Client: A tryptophan sits on one of the helices at this site on the target, a type II toxin-antitoxin system RelE/ParE family toxin from Actinomycetota. The binder is a nanobody.

The target sequence is: MNPTDVELHDEIEAWLSRLGQRDWDRVAVIIDRLATSGAAVRMPLSRSLGDGLFELRFTLRQTARRITYRFTKDGRIVLLTTFRKQRGNERHEVARAKRVAAQCAIEYP

The starting nanobody is: QVQLQESGGGLVQPGGSLRLSCAASGFDFRIYAMSWVRQAPGEGREWVSSIGAFGGTTYYADSVKGRFTIARDNVKNTLYLLMDSLKSDDTAVYYCAKDRGFNPKGGNFDYWGQGTQVTVSS

Predicted complex (target, then binder):
Amino acid sequence: MNPTDVELHDEIEAWLSRLGQRDWDRVAVIIDRLATSGAAVRMPLSRSLGDGLFELRFTLRQTARRITYRFTKDGRIVLLTTFRKQRGNERHEVARAKRVAAQCAIEYP
Amino acid sequence: QVQLQESGGGLVQPGGSLRLSCAASGFDFRIYAMSWVRQAPGEGREWVSSIGAFGGTTYYADSVKGRFTIARDNVKNTLYLLMDSLKSDDTAVYYCAKDRGFNPKGGNFDYWGQGTQVTVSS
Repeated sequence: MNPTDVELHDEIEAWLSRLGQRDWDRVAVIIDRLATSGAAVRMPLSRSLGDGLFELRFTLRQTARRITYRFTKDGRIVLLTTFRKQRGNERHEVARAKRVAAQCAIEYP
Repeated sequence: QVQLQESGGGLVQPGGSLRLSCAASGFDFRIYAMSWVRQAPGEGREWVSSIGAFGGTTYYADSVKGRFTIARDNVKNTLYLLMDSLKSDDTAVYYCAKDRGFNPKGGNFDYWGQGTQVTVSS
């Protein structure tokens, strides 16, 4: 089975570029699991946020981390936003991710 | 600016070996998939091999599987292709290509090198 193609939106590119090697190694494994599983990925790794938006769920440096993503019409994955899960911030971050996803869908339907 | 510079090509006998290198600059090499693509005279470009961003997953065309090895050095920002058991059919210009994404997808490259010539002849 061929892995799903995973592309990086600007926020994710910048974030990955700031990671140290240890953190990078851990994040790369998570992204590879997503690419390998594609649309079949499920809880606890991934959760649907509605409107075609999904989030990867994992721990980094003992803190819950999220990466939001969507599928393009041709089956590619685009990683969109990332945030640390903190008390009370999820609604804001999901709303932000939906806005980024909408702009992304204009460029990559 | 993104720059990709291939080297290591040359003339070899059938059964010989070569190691190609691609020096990368102007972007964060670590976070992008990289590929080798070749073009024989009078033919279209043919994908040869790819390596994912974190460097663990490698992919090979059936025509080179078992003979070629792709590798990357994320400290030196260098992509490699170790070619063993070379055949006349391997004669081509070999290009280093940067993928737009974290993992490889054939034909989705945003930058290319100038190429290095590999010639396999008796």

How should I read the variants?

Consultant: All structures and binding effects here are inferred by computation, not measured. Each variant is compared with the parent sequence, meaning the best design so far. Numbering runs sequentially along each chain, not by an antibody scheme.

Client: What does K105N do, in the nanobody's CDR3 loop?

Consultant: Lys105 has no assignable contacts, because the starting design cannot be placed reliably on the target. The replacement is predicted to be strongly beneficial and is carried forward. Asn105 rests against target Asp5. A short, neutral side chain may fit this loop better, though that contact hardly explains so large a gain.

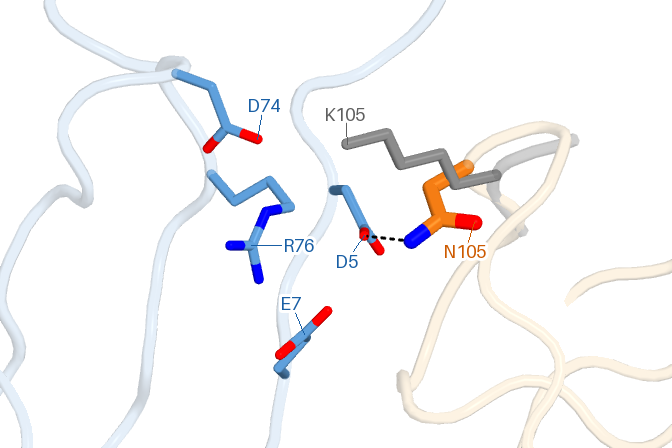
K105N near target Asp5 and Glu7, with the old side chain gray, the new one orange and target residues blue. The close-ups each come from a single predicted structure, whose polar contacts are dashed; only those that persist from model to model count as bonds in the text.

Client: And I31L+G101Y+N103F?

Consultant: In CDR1, Ile31 lies against target Leu8, Glu13, Leu16 and Trp24. In CDR3, Gly101 grazes target Asp5, Val6 and Glu7, while Asn103 hydrogen-bonds to the target backbone at Thr4 and Val6. The combination is predicted to be severely damaging. No reliable placement remains, perhaps because two added rings crowd CDR3, but the replacements cannot be judged separately.

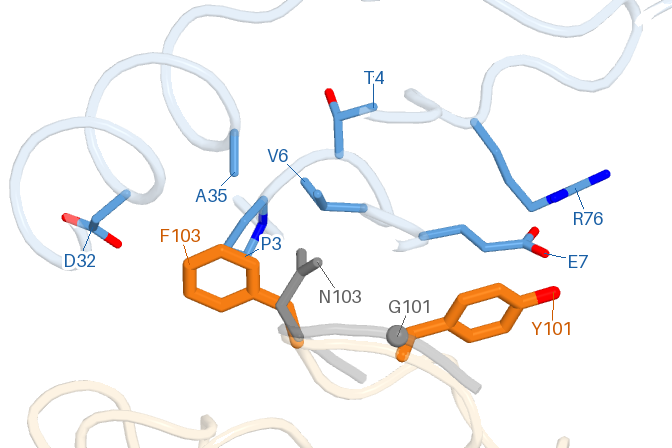
N103F and G101Y near target Thr4, Val6 and Glu7.

Client: What about I31L+N103Y+N105S?

Consultant: Binder Ile31 and Asn103 start with those same contacts, and Asn105 touches target Asp5. This variant is predicted to be highly deleterious. Leu31 keeps isoleucine's partners, but Ser105 only skims Asp5. Tyr103 reaches target Pro3, Val6, Asp32 and Ala35, hydrogen-bonding to Asp32, which may be poor compensation for the lost backbone bonds.

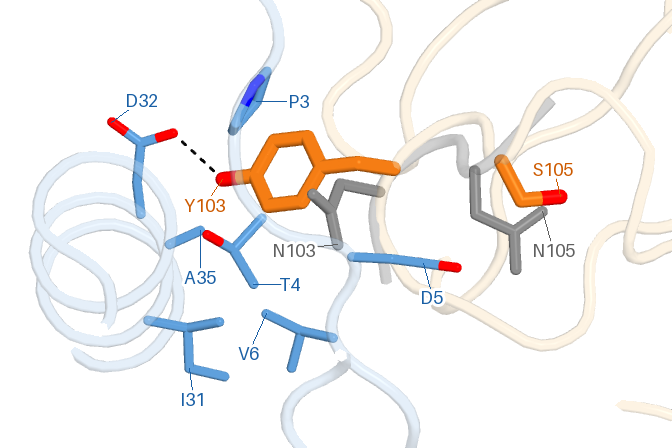
N103Y and N105S near target Pro3, Asp5 and Asp32.

Client: How does G101W fare alone?

Consultant: Gly101 makes only glancing contact with target Asp5, Val6 and Glu7. Tryptophan there is predicted to be strongly damaging. It presses against all of them and target Arg76, but binder Tyr32 and Arg100 lose their packing against target Leu8 and Tyr108, respectively. The ring probably fits only by displacing its neighbours.

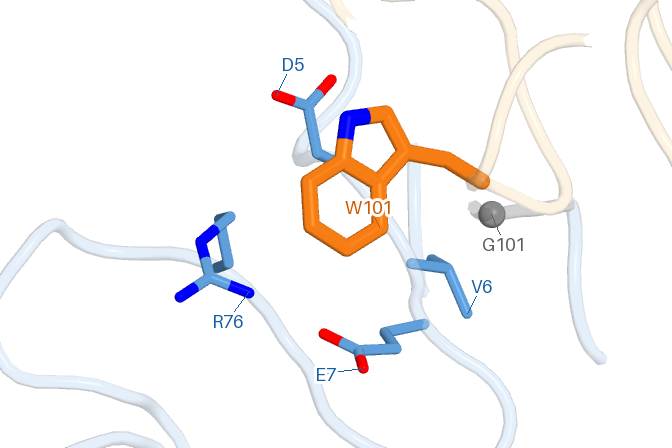
G101W beside target Asp5, Val6, Glu7 and Arg76.

Client: What happens with I31L+R100G+F102L?

Consultant: Besides binder Ile31, this changes Arg100, which forms a salt bridge with target Glu7 and a hydrogen bond with target Tyr108. It also changes Phe102, which pairs backbones with target Val6 and nestles against target Trp24, Ala28 and Ile31. The set is predicted to be severely deleterious. The nanobody has no dependable placement, plausibly because two CDR3 anchors are altered together.

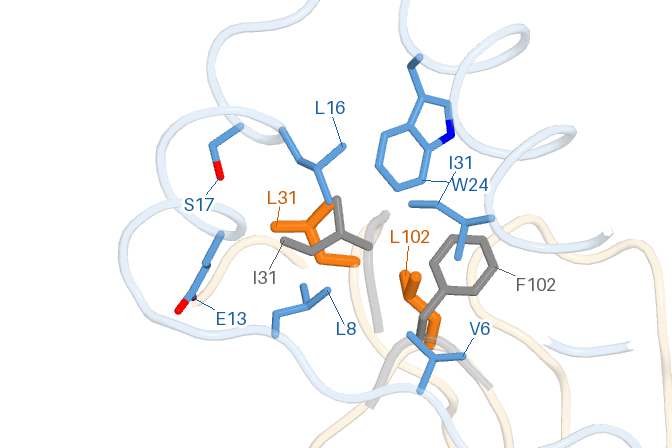
I31L and F102L near target Val6, Leu8 and Trp24.

Client: And Y59V+R100I+P104A?

Consultant: Tyr59, in CDR2, just brushes target Pro3, as Pro104 does target Asp5, while Arg100 holds target Glu7 and Tyr108. Together the replacements are predicted to be advantageous, and this becomes the parent sequence. Ile100 leans on Glu7, and Val59 and Ala104 make no lasting contact. Binder Asn105 shifts to Pro3, and the Gly106 backbone gains a hydrogen bond to Asp5. Removing proline may let the loop settle, though its effect is not isolated.

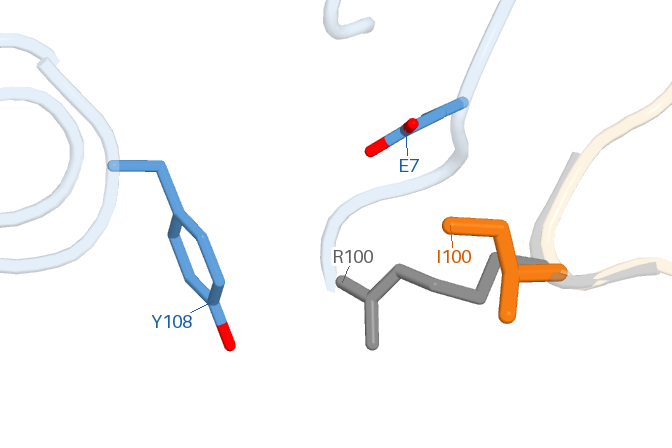
R100I beside target Glu7 and Tyr108.

Client: What of D28Y+N103Y+N105R?

Consultant: Asp28, in CDR1, hydrogen-bonds to target Ser17. Asn103 bonds to the target backbone at Thr4 and Val6, and Asn105 at Pro3. The result is predicted to be highly damaging. Tyr28 touches target Glu13 and Ser17, Tyr103 meets target Pro3, Val6 and Ala35, and Arg105 forms a salt bridge with target Asp5. These additions apparently cannot replace the asparagines' bonds to the backbone.

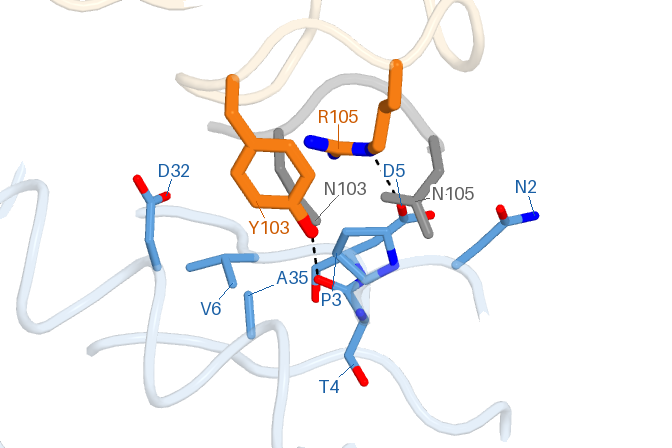
N103Y and N105R near target Pro3, Asp5 and Val6.

Client: How about I31L+I100V?

Consultant: Binder Ile31 contacts target Leu8, Glu13 and Trp24, and Ile100 contacts target Glu7. The pair is predicted to be deleterious. Both new residues keep those partners, and Leu31 adds target Leu16, but nearby binder Asp28, Arg30 and Tyr32 each lose a contact. Leucine's different branching may nudge CDR1 aside, although valine could contribute.

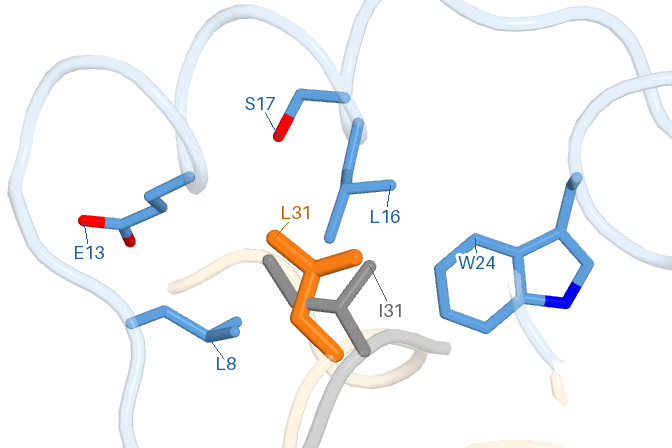
I31L among target Leu8, Glu13, Leu16 and Trp24.

Client: And R30K+F54V+I100V?

Consultant: Arg30, in CDR1, hydrogen-bonds to target Gln21 and the backbone of Leu16 and Leu19, and lies against Trp24. Phe54, in CDR2, covers target Ala28, Val29 and Asp32, and Ile100 touches target Glu7. This variant is predicted to be damaging. Lys30 retains only Trp24 and Val54 only Ala28, while Val100 still meets Glu7. Lysine probably cannot reproduce arginine's spread of hydrogen bonds.

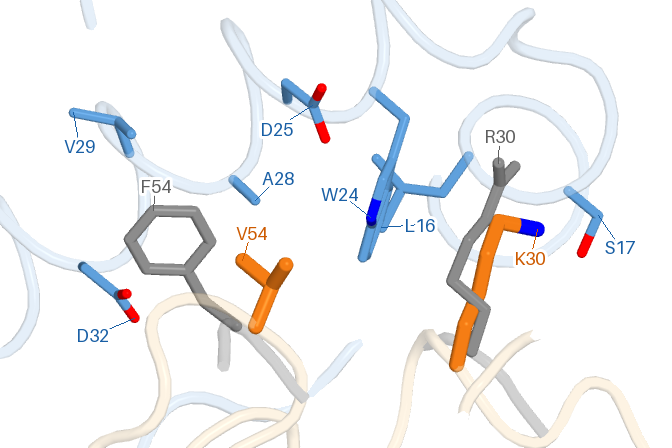
R30K and F54V near target Leu16, Trp24 and Ala28.

Client: What does G101I do?

Consultant: In this parent sequence, Gly101 lightly touches target Val6 and Glu7. Isoleucine is predicted to be strongly deleterious. It contacts target Asp5 and Val6, while binder Arg30 trades its bonds to target Leu16 and Gln21 for one to Ser17. A branched side chain here may shift the nanobody enough to disturb CDR1.

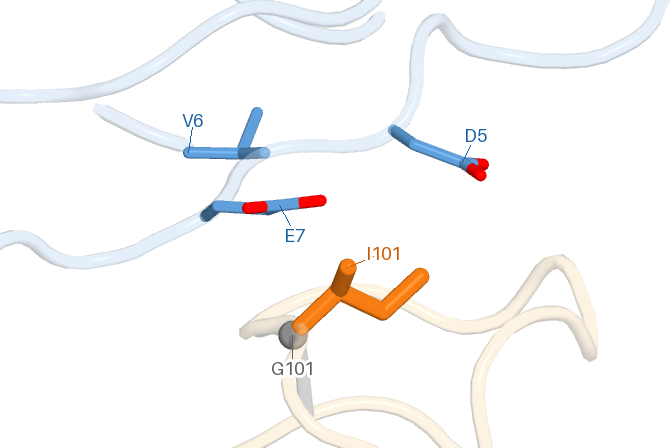
G101I beside target Asp5, Val6 and Glu7.

Client: What about D28P+I100R?

Consultant: Asp28 hydrogen-bonds to target Ser17, and Ile100 rests on target Glu7. The change is predicted to be beneficial, so both replacements enter the parent sequence. Pro28 sits against target Glu13 and Ser17, and the restored Arg100 touches and hydrogen-bonds to target Tyr108. Proline may steady CDR1 against the helix, but the credit cannot be divided.

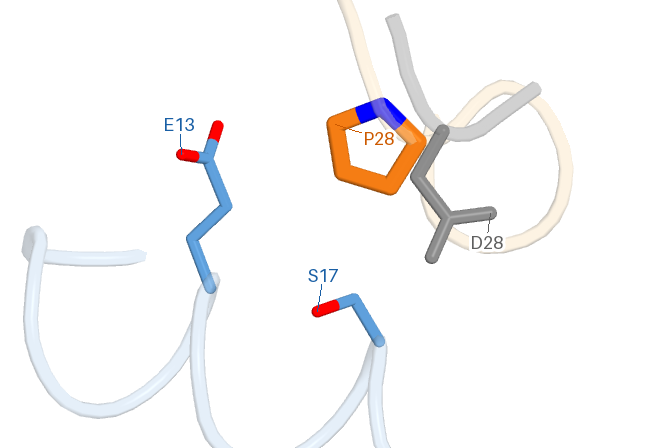
D28P beside target Glu13 and Ser17.

Client: And Y32L?

Consultant: Binder Tyr32 lies against target Leu8 and Glu13, hydrogen-bonding to the latter. Leucine is predicted to be damaging. It scarcely reaches either residue, suggesting that this position benefits from tyrosine's length and hydroxyl.

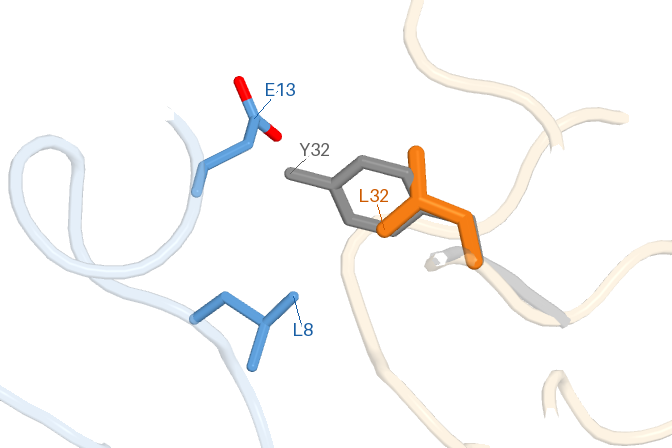
Y32L beside target Leu8 and Glu13.

Client: How does R100K+N103K compare?

Consultant: Arg100 bonds to target Tyr108, and Asn103 to the backbone of target Thr4 and Val6. The double replacement is predicted to be deleterious. Lys100 moves to target Glu7, and Lys103 forms a salt bridge with target Asp32. Binder positions 103, 105 and 106 all lose their hydrogen bonds to the target's N-terminal stretch, which likely outweighs the new charge pair.

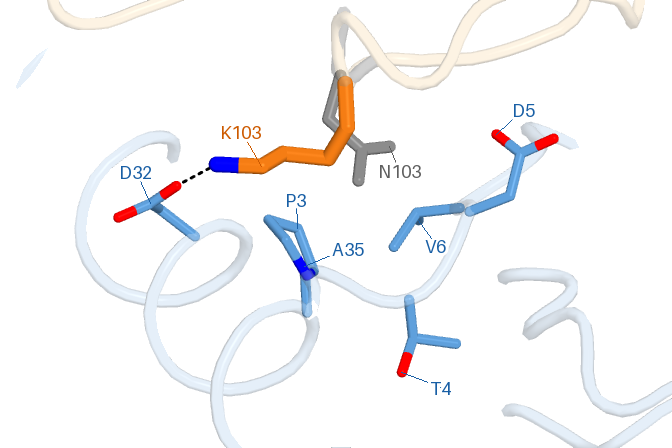
N103K near target Thr4, Val6, Asp32 and Ala35.

Client: What happens with Y32F+F102Y?

Consultant: Tyr32 contacts target Leu8 and bonds to Glu13. Phe102 pairs backbones with target Val6 and sits among target Trp24, Ala28, Ile31 and Asp32. This exchange is predicted to be damaging. Tyr102 adds hydrogen bonds to Asp32 and the Ala28 backbone, but Phe32 loses Leu8 and the Glu13 bond. That loss may be the cost, as with Y32L, though Tyr102 could share the blame.

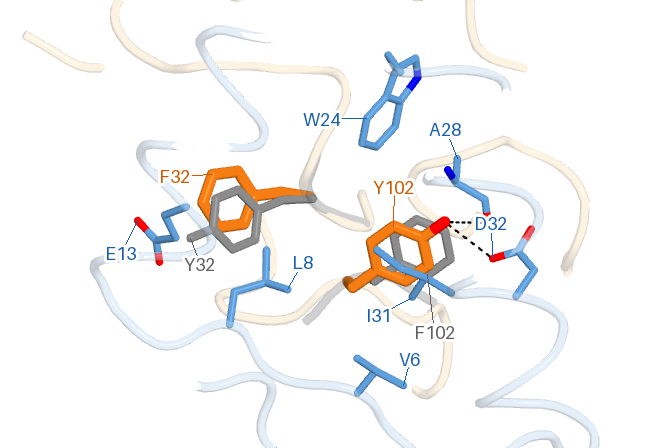
F102Y and Y32F near target Glu13, Trp24, Ala28 and Asp32.

Client: And F54V+G101M+N108Y?

Consultant: Phe54 covers target Ala28, Val29 and Asp32. Gly101 skims target Val6 and Glu7, and binder Asn108, in CDR3, hydrogen-bonds to that glutamate. The variant is predicted to be neutral, so the parent sequence stays. Val54 loses Val29, Met101 contacts target Asp5, Val6, Glu7 and Arg76, and the binder's new Tyr108 meets Asp5 and Arg76. Flexible methionine may fit where stiffer side chains do not, or gains and losses may cancel.

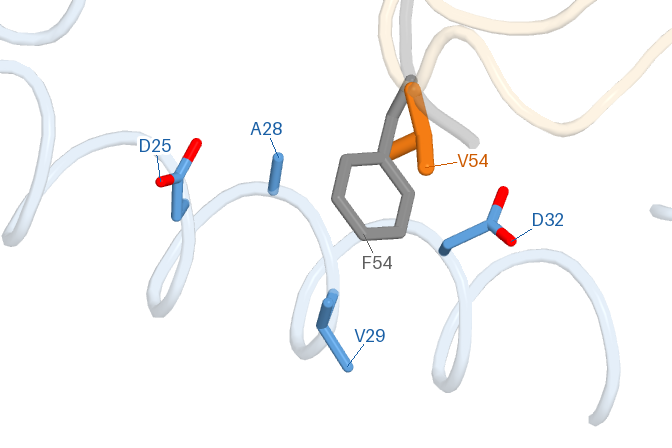
F54V beside target Ala28, Val29 and Asp32.

Client: What about F54Y?

Consultant: Phe54 lies along the target helix at Ala28, Val29 and Asp32. Tyrosine is predicted to be tolerated, with no real change, and is not carried forward. It keeps Ala28 and Val29, so the ring seems to do similar work with or without a hydroxyl.

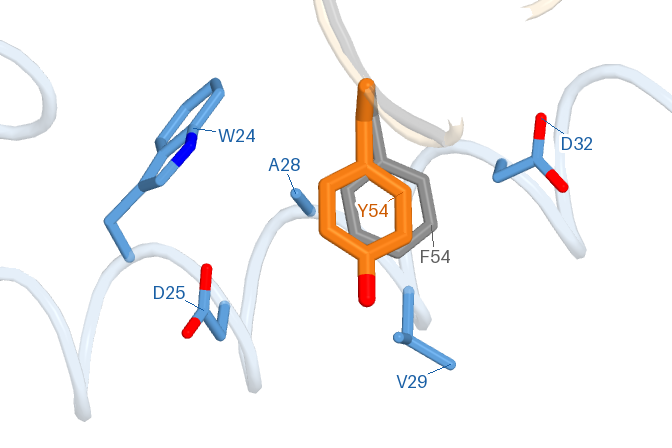
F54Y near target Ala28, Val29 and Asp32.

Client: And R30S+Y32W+G106Q?

Consultant: Arg30 bonds to target Leu16, Leu19 and Gln21, Tyr32 to target Glu13, and the Gly106 backbone to target Asp5. Replacing them together is predicted to be severely deleterious. Ser30 still touches target Trp24, and Trp32 meets target Leu8 and Glu13, but Gln106 has no stable partner. All those hydrogen bonds disappear, which probably accounts for much of the drop.

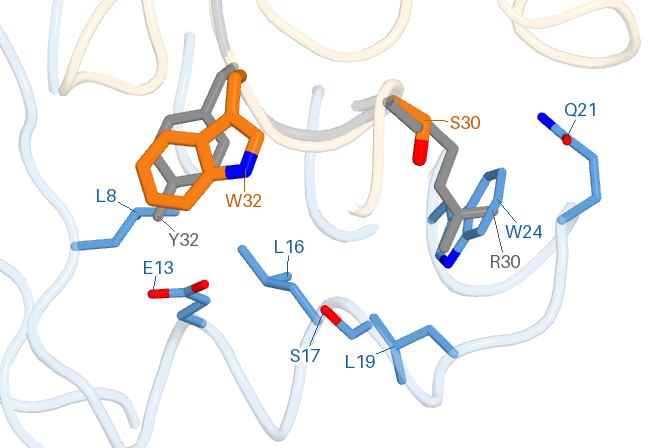
R30S and Y32W near target Glu13, Gln21 and Trp24.

Client: Which design comes out best overall?

Consultant: The one carrying D28P+Y59V+P104A+K105N, which is predicted to be far better than the start and has a confidently modelled interface.

Its sequence is: QVQLQESGGGLVQPGGSLRLSCAASGFPFRIYAMSWVRQAPGEGREWVSSIGAFGGTTVYADSVKGRFTIARDNVKNTLYLLMDSLKSDDTAVYYCAKDRGFNANGGNFDYWGQGTQVTVSS

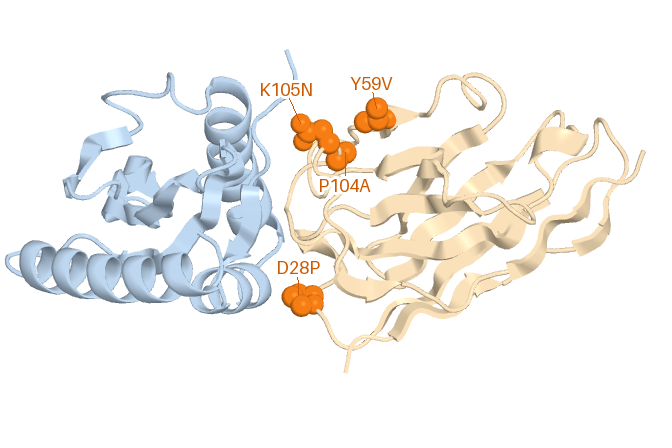
The whole final complex, with the target pale blue, the binder pale orange and side chains that differ from the start as orange spheres.

Client: So what does this target want from a binder?

Consultant: The predictions favor nonpolar contact around target Trp24, bordered by hydrogen bonds. Binder Ile31, Ala53 and Phe102 meet that tryptophan, and either phenylalanine or tyrosine at 54 covers the helix further along. In CDR1, they favor Arg30 for its bonds to the target backbone and Gln21, and Tyr32 for its bond to target Glu13. Pro28 is favored together with Arg100, which reaches target Tyr108.

Along the target's N-terminal stretch, they favor compact CDR3 residues: asparagines at 103 and 105 to bond to the backbone, and glycines at 101 and 106. They argue against tryptophan or isoleucine at 101, and against combinations that put a ring or lysine at 103 or leucine at 31. In these models, extra contacts seldom repay the loss of existing hydrogen bonds to the target backbone.